# Nanobody mutations against a Chloroflexota helix-turn-helix protein

A glutamate on a helix, within reach of both main-chain and side-chain atoms of the starting nanobody, was the most distinctive residue of the site. The target was a helix-turn-helix domain-containing protein from a Chloroflexota bacterium, possibly one domain of a longer chain. All structures and changes in binding were computed, and none was measured.

Target sequence: MQRTARTDPPRMVTVGEASQILHVHPNTLRKWSDQGLIPSYRIGQRRDRRFAVEDLLAFLERGGNGMED

Starting nanobody: QVQLQESGGGLVQAGDSLRLSCAASGRTDDIVAMGWFRQAPGKEREFVAGILWDNGRTHYADFVKGRFTISRDNVKNTVYLQMNSLKPEDTAVYYCAALWIPELRRPGSAKLYWGQGTQVTVSS

Backbone model:
Amino acid sequence: MQRTARTDPPRMVTVGEASQILHVHPNTLRKWSDQGLIPSYRIGQRRDRRFAVEDLLAFLERGGNGMED
Amino acid sequence: QVQLQESGGGLVQAGDSLRLSCAASGRTDDIVAMGWFRQAPGKEREFVAGILWDNGRTHYADFVKGRFTISRDNVKNTVYLQMNSLKPEDTAVYYCAALWIPELRRPGSAKLYWGQGTQVTVSS
Repeated sequence: MQRTARTDPPRMVTVGEASQILHVHPNTLRKWSDQGLIPSYRIGQRRDRRFAVEDLLAFLERGGNGMED
Repeated sequence: QVQLQESGGGLVQAGDSLRLSCAASGRTDDIVAMGWFRQAPGKEREFVAGILWDNGRTHYADFVKGRFTISRDNVKNTVYLQMNSLKPEDTAVYYCAALWIPELRRPGSAKLYWGQGTQVTVSS
């Protein structure tokens, strides 16, 4: 609710959606987020984990998409 | 549904330039980002460049080193990759990708669409 008209909030995706974008298993993405390799956000009373699209692109800049499981 | 059509690949010599294009059609209003990946035979697909559709901000893989520039044409729903100072190690199939996130969301409703790929071959 405190979002301002001067700056739109970044588009957010779920762990499942972000894992598809990065081509990794959701558990791998959760581990990376827990390790601080990619920012994530907790929203709402249920503390759902979300990722900003720009943060996913920044992660890809550093070669994250090339990782194997 | 979103369809992506790449063009502009080919065979060139080291030091040459190529411009790749990718036109998006279909339900394009919900595209939030577009970009390019590449894959050489026997290697993992890797990110090349991306652009956020709303604000035009760009992101580049470290290996690009300012040699490639991503840009867009909002009217044509087209993204471009200008590739300069090409090296033999740039040889790969280049894939256009579009990240589609609909406003009316259900679990798993976001999708990543891929083009068929265009071959870029850089000879020494």

Numbering is sequential along each chain, without an antibody scheme. Initially, the nanobody's CDR3 met that glutamate, target Glu17, along with Val13 and Ile21. CDR2 and the framework lay against target Glu54, Leu57, Leu60 and Glu61, and CDR1 and CDR2 both reached target Arg11. All mutations were in the nanobody, each trial starting from the best design so far.

## Trial 1: p.Leu52Trp

Leu52 in CDR2 packed against target Glu54 and Leu57. With tryptophan there, the design scored below the start. No reliable pose emerged, so poor accommodation of the larger ring was only a possible explanation.

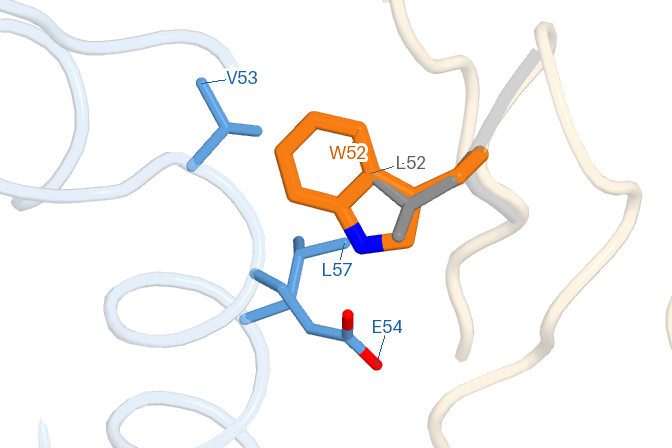
p.Leu52Trp overlaid on the earlier pose near Val53, Glu54 and Leu57, with the old side chain gray, the new one orange and target residues blue. Only one of the repeated predictions is pictured each time, with dashes for its possible hydrogen bonds; the text goes by what most predictions agree on, which may be fewer bonds.

## Trial 2: p.Ala33Val

Ala33 in CDR1 only grazed target Val53. The modelled interface improved with valine, and the mutation was kept. Val33 and framework Phe47 both now packed against target Leu57, suggesting better burial of this hydrophobic residue. The gain came despite the loss of the Arg105 salt bridge to target Glu17 and of some packing on target Val13 and Ala58.

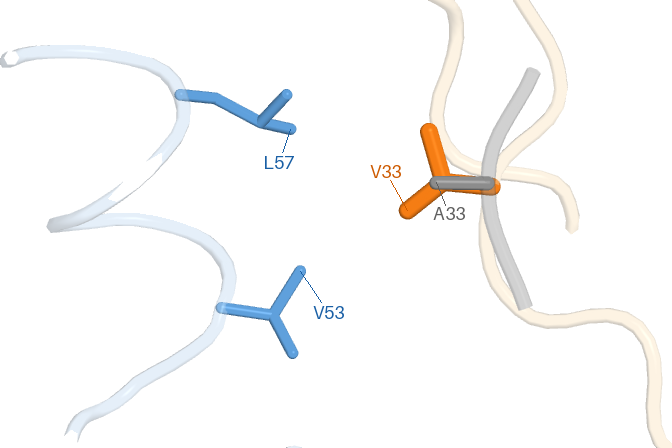
p.Ala33Val beside target Val53 and Leu57.

## Trial 3: p.Thr58Pro and p.Ala110Asn

Thr58 in CDR2 had marginal contact with target Glu61, while Ala110 in CDR3 packed against target Glu17 and hydrogen-bonded to it through the backbone. The predicted effect of the pair was negative, and the pose was uncertain. Proline may have distorted CDR2, or asparagine may have crowded Glu17.

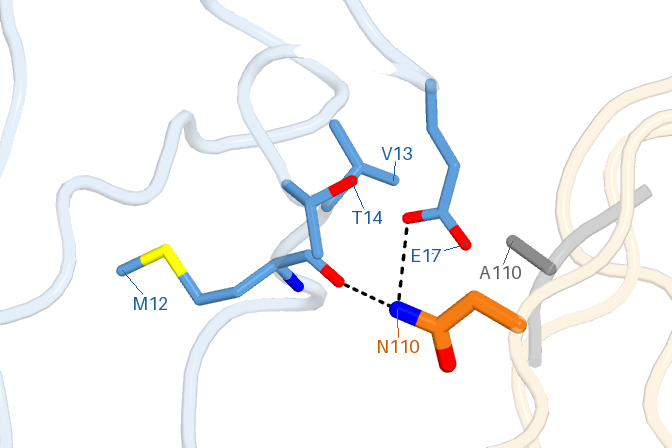
p.Ala110Asn near target Met12, Val13, Thr14 and Glu17.

## Trial 4: p.Val32Thr and p.Leu104Ser

Val32 in CDR1 brushed target Arg11, and Leu104 in CDR3 rested on target Pro9 and Pro10. The variant scored about level with the best design so far and was not kept. Thr32 hydrogen-bonded to Arg11, whereas Ser104 had no stable contact, so a polar gain may have offset lost packing.

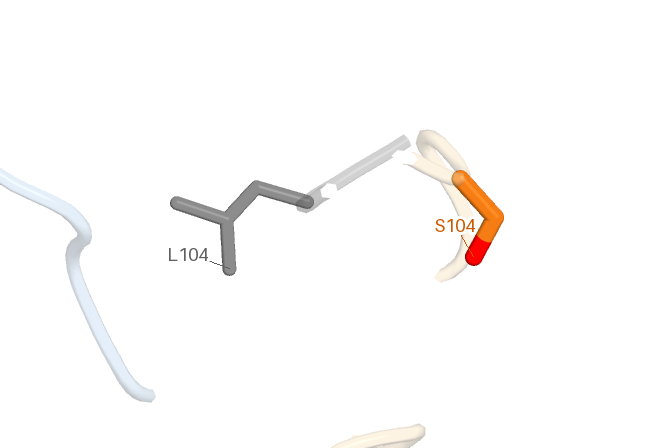
p.Leu104Ser with the old binder overlaid on the new pose and no target residue close enough to draw.

## Trial 5: p.Arg105Tyr

Arg105 in CDR3 had no persistent target contact at this stage. Tyrosine left predicted binding essentially unchanged and was not adopted. It packed against and hydrogen-bonded to target Glu17, but Phe47 traded target Leu57 for Glu61, perhaps cancelling any benefit.

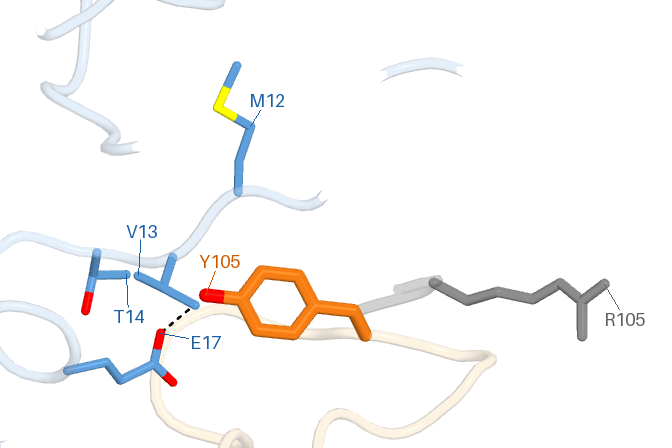
p.Arg105Tyr near target Met12, Val13, Thr14 and Glu17.

## Trial 6: p.Leu52Ala and p.Asn55Trp

In CDR2, Leu52 lay against target Glu54 and Leu57, while Asn55 made no lasting contact. The double mutant was expected to be a much weaker binder and could not be placed with confidence. Alanine plausibly left Leu57 poorly covered, although the bulky Trp55 could also have been responsible.

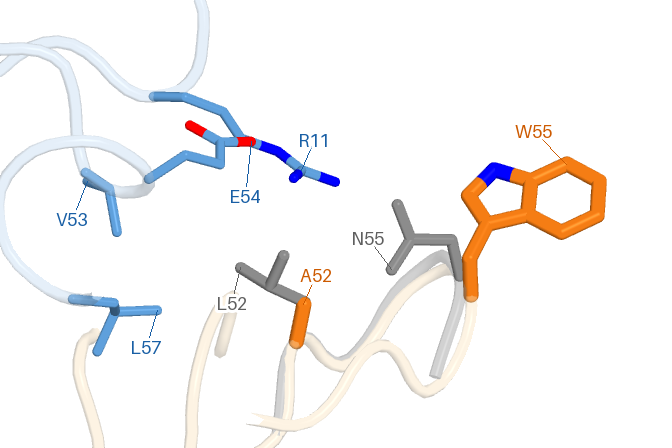
p.Leu52Ala and p.Asn55Trp overlaid on the earlier pose near target Arg11, Val53, Glu54 and Leu57.

## Trial 7: p.Leu52Lys

Lysine replaced the same leucine, which touched target Glu54 and Leu57. The modelled interface deteriorated sharply, leaving no dependable pose. Although lysine could in principle pair with Glu54, burying a charge beside Leu57 was probably too costly.

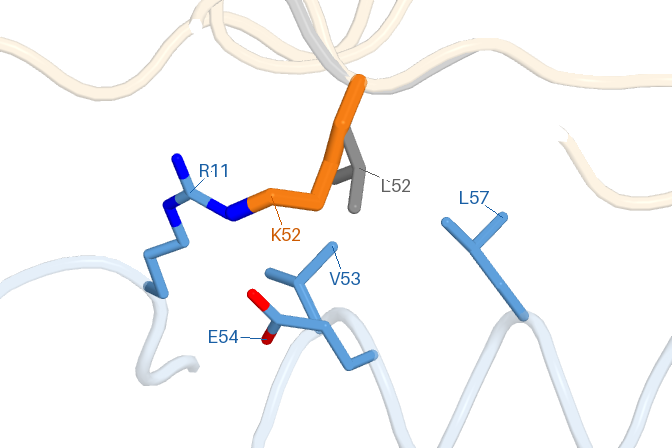
p.Leu52Lys overlaid on the earlier pose near target Arg11, Val53, Glu54 and Leu57.

## Trial 8: p.His59Thr and p.Gly108Tyr

His59 in CDR2 packed against target Leu57 and Glu61 and hydrogen-bonded to the latter. The backbone of Gly108 in CDR3 bonded to target Glu17. This variant scored far below the best design so far, and its placement was unresolved. Threonine may have been too short to replace histidine, or the loop may have needed glycine's flexibility.

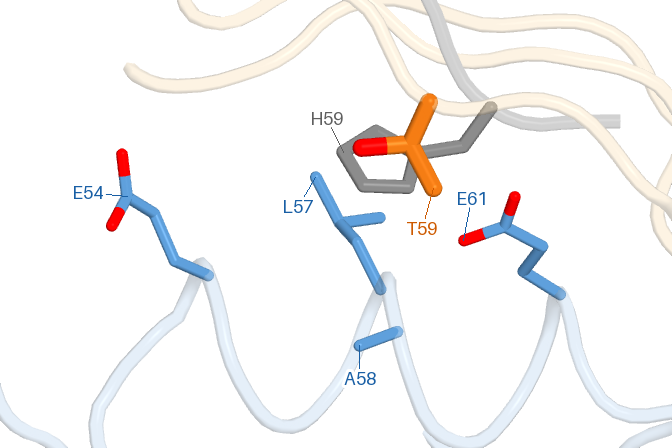
p.His59Thr beside target Glu54, Leu57, Ala58 and Glu61.

## Trial 9: p.Val33Ala and p.Ala110Ser

Val33 contacted target Leu57, and Ala110 held target Glu17 through packing and a backbone hydrogen bond. A weaker binder was predicted, without a trustworthy pose. Undoing the gain of trial 2 could have been enough, so the effect of serine remained unknown.

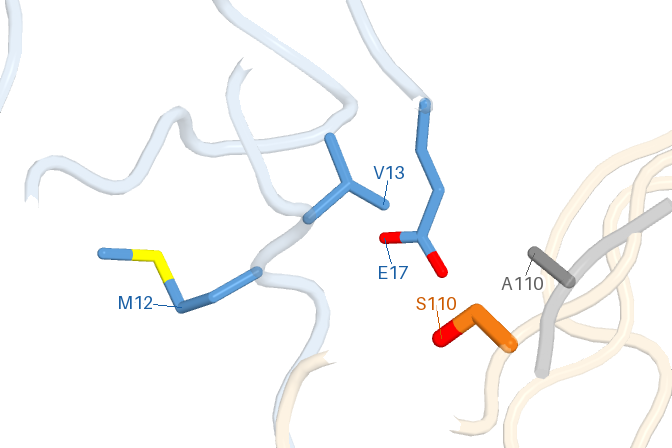
p.Ala110Ser near target Met12, Val13 and Glu17.

## Trial 10: p.Val33Ile

Val33, packed against target Leu57, was lengthened by one carbon. The predicted effect was negative. Ile33 touched both target Val53 and Leu57, so the contacts did not explain the decline. With alanine also scoring lower, valine appeared to be the best-fitting size.

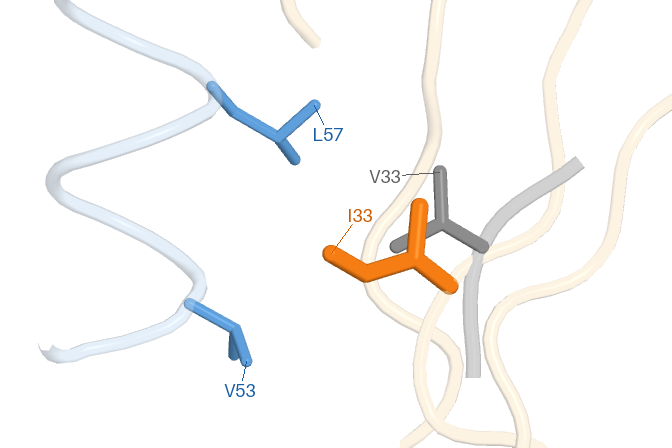
p.Val33Ile beside target Val53 and Leu57.

## Trial 11: p.Glu103Arg

Glu103 in CDR3 had no consistent partner on the target. The arginine variant scored above the best design so far and replaced it. Arg103 packed against target Arg11, despite their like charges. Arginines can stack their flat guanidinium groups, but the contacts offered no firm explanation.

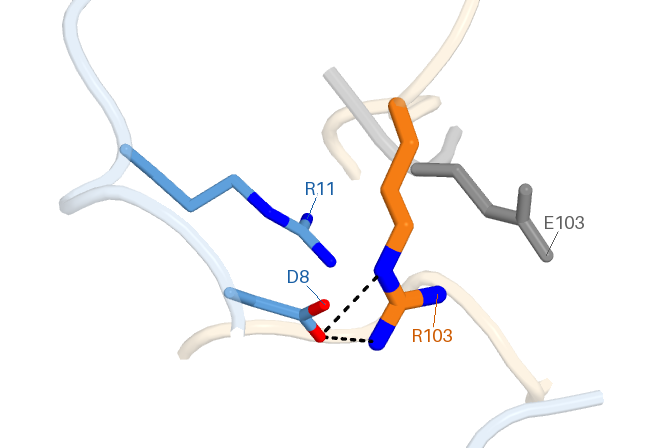
p.Glu103Arg near target Asp8 and Arg11.

## Trial 12: p.Trp100Leu and p.Arg105Tyr

Trp100 in CDR3 made no stable target contact. Arg105 by now formed a salt bridge with target Glu17 and a hydrogen bond to the backbone of target Met12. The pair was expected to give a stronger binder, and both were carried forward.

Tyr105 packed against and hydrogen-bonded to Glu17, Leu100 stayed off the target, and the like-charge approach of Arg103 to target Arg11 disappeared. Since tyrosine alone had been neutral in trial 5, Leu100 or Arg103 may have helped position the loop.

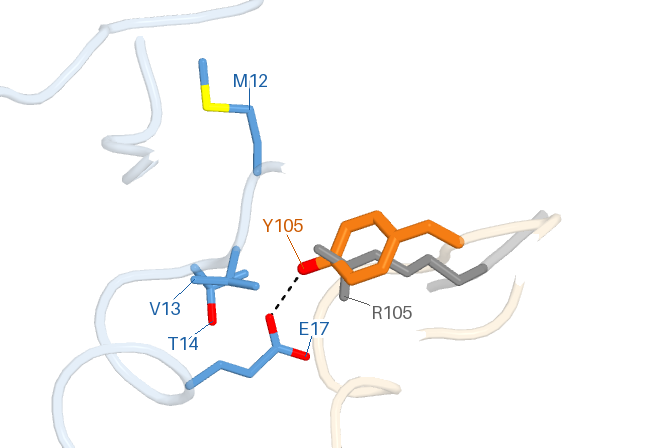
p.Arg105Tyr near target Met12, Val13, Thr14 and Glu17.

## Trial 13: p.Leu52Trp

Leu52 still packed against target Glu54 and Leu57. In this background, tryptophan made no appreciable difference to predicted binding, and leucine stayed. Trp52 added packing on target Val53 and a hydrogen bond to Glu54, while Phe47 lost target Leu57. The contrast with trial 1 suggested that tolerance of the ring depended on the intervening mutations.

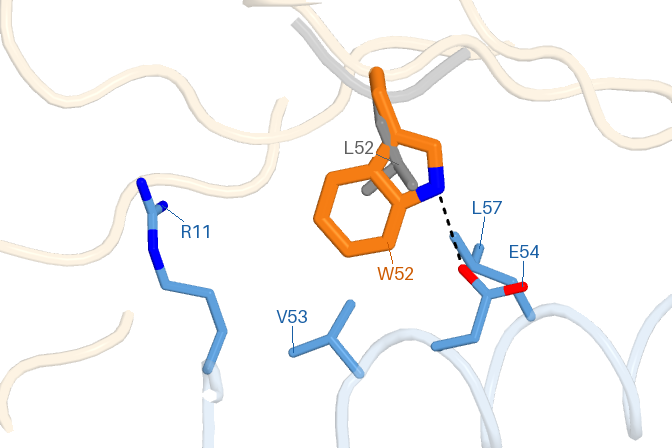
p.Leu52Trp near target Arg11, Val53, Glu54 and Leu57.

## Trial 14: p.Ser109Tyr and p.Ala110His

Both CDR3 residues made backbone hydrogen bonds to target Glu17, and Ala110 also packed against it. The predicted effect was strongly negative. His110 still touched Glu17, but the backbone bonds from positions 108, 109 and 110 were gone, as was the packing of Tyr105 on it. The larger side chains probably displaced the loop, and new packing on target Arg11, Gln20 and Val53 did not compensate.

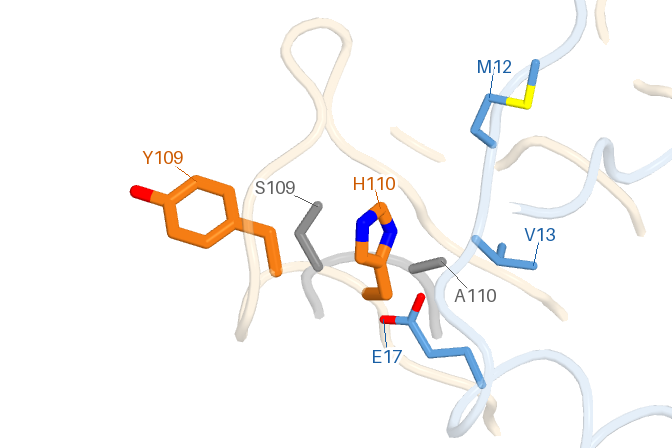
p.Ser109Tyr and p.Ala110His near target Met12, Val13 and Glu17.

## Trial 15: p.Val32Thr and p.Leu52Trp

Val32 packed against target Arg11, and Leu52 against target Glu54 and Leu57. The modelled interface improved, and both mutations were kept. Thr32 hydrogen-bonded to Arg11, Trp52 covered target Val53, Glu54 and Leu57, and Tyr105 gained packing on target Met12 and Val13, although Phe47 again lost Leu57. Because Trp52 alone had been neutral, the threonine hydroxyl likely tipped the balance, but it was never tested without a second mutation.

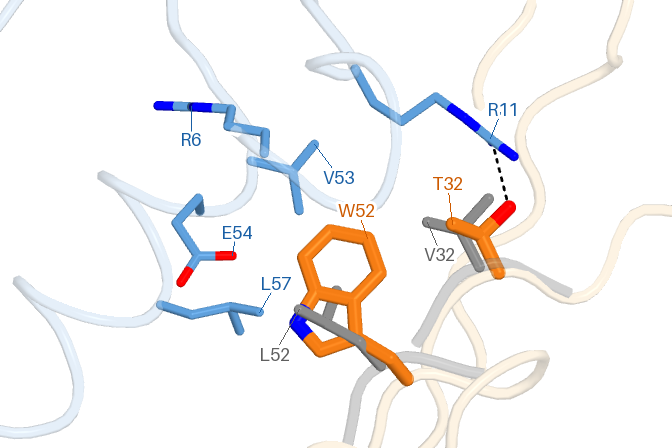
p.Val32Thr and p.Leu52Trp near target Arg6, Arg11, Val53, Glu54 and Leu57.

## Trial 16: p.Tyr105Arg

Tyr105 packed against target Met12, Val13 and Glu17, and hydrogen-bonded to Glu17 and the backbone of target Thr14. Restoring arginine scored far below the best design so far, so tyrosine stayed. Arg105 found no stable contact, while Phe47 regained target Leu57 and Leu112 packed against target Ile21. In this background, the site apparently favored a hydroxyl-bearing ring over a flexible positive charge.

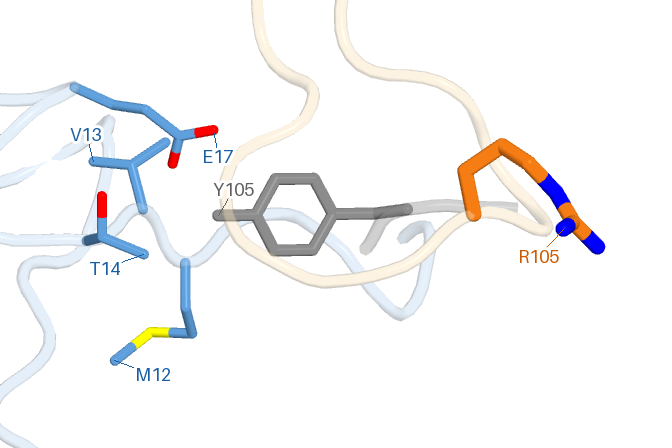
p.Tyr105Arg near target Met12, Val13, Thr14 and Glu17.

## Final design and target preferences

The best design overall came from trial 15 and carried p.Val32Thr, p.Ala33Val, p.Leu52Trp, p.Trp100Leu, p.Glu103Arg and p.Arg105Tyr. It scored far above the start, with a confidently predicted interface.

Final nanobody: QVQLQESGGGLVQAGDSLRLSCAASGRTDDITVMGWFRQAPGKEREFVAGIWWDNGRTHYADFVKGRFTISRDNVKNTVYLQMNSLKPEDTAVYYCAALLIPRLYRPGSAKLYWGQGTQVTVSS

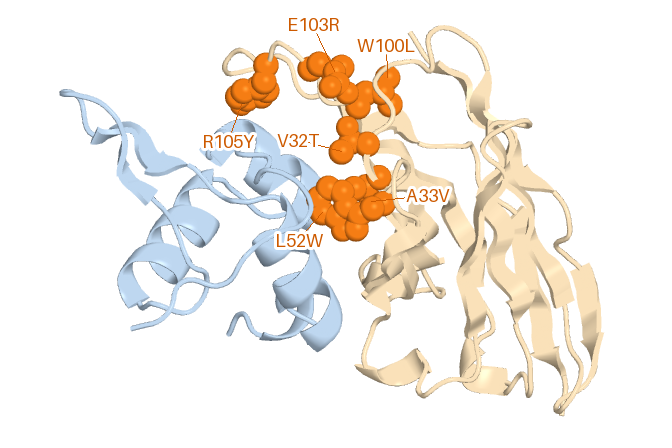
The final complex, with the target pale blue, the nanobody pale orange and side chains differing from the start as orange spheres.

At target Glu17, the predictions favored backbone hydrogen bonds from the small nanobody residues Gly108, Ser109 and Ala110, with Tyr105 bridging to the Met12–Thr14 loop. At target Val53 and Leu57, they favored hydrophobic cover from valine at position 33 and leucine or, in a suitable background, tryptophan at 52. Polar partners completed the modelled interface, with Thr32 at target Arg11, Arg57 at target Glu54 and His59 at target Glu61. Phe47 packed against target Leu60 and Glu61, and Leu99 against target Ile21 and Val53.

The predictions disfavored lysine at 52, alanine or isoleucine at 33, and arginine at 105 once the other mutations were in place. Larger residues at 108–110, alanine at 52 and threonine at 59 also appeared best avoided, although each was tested only alongside another mutation.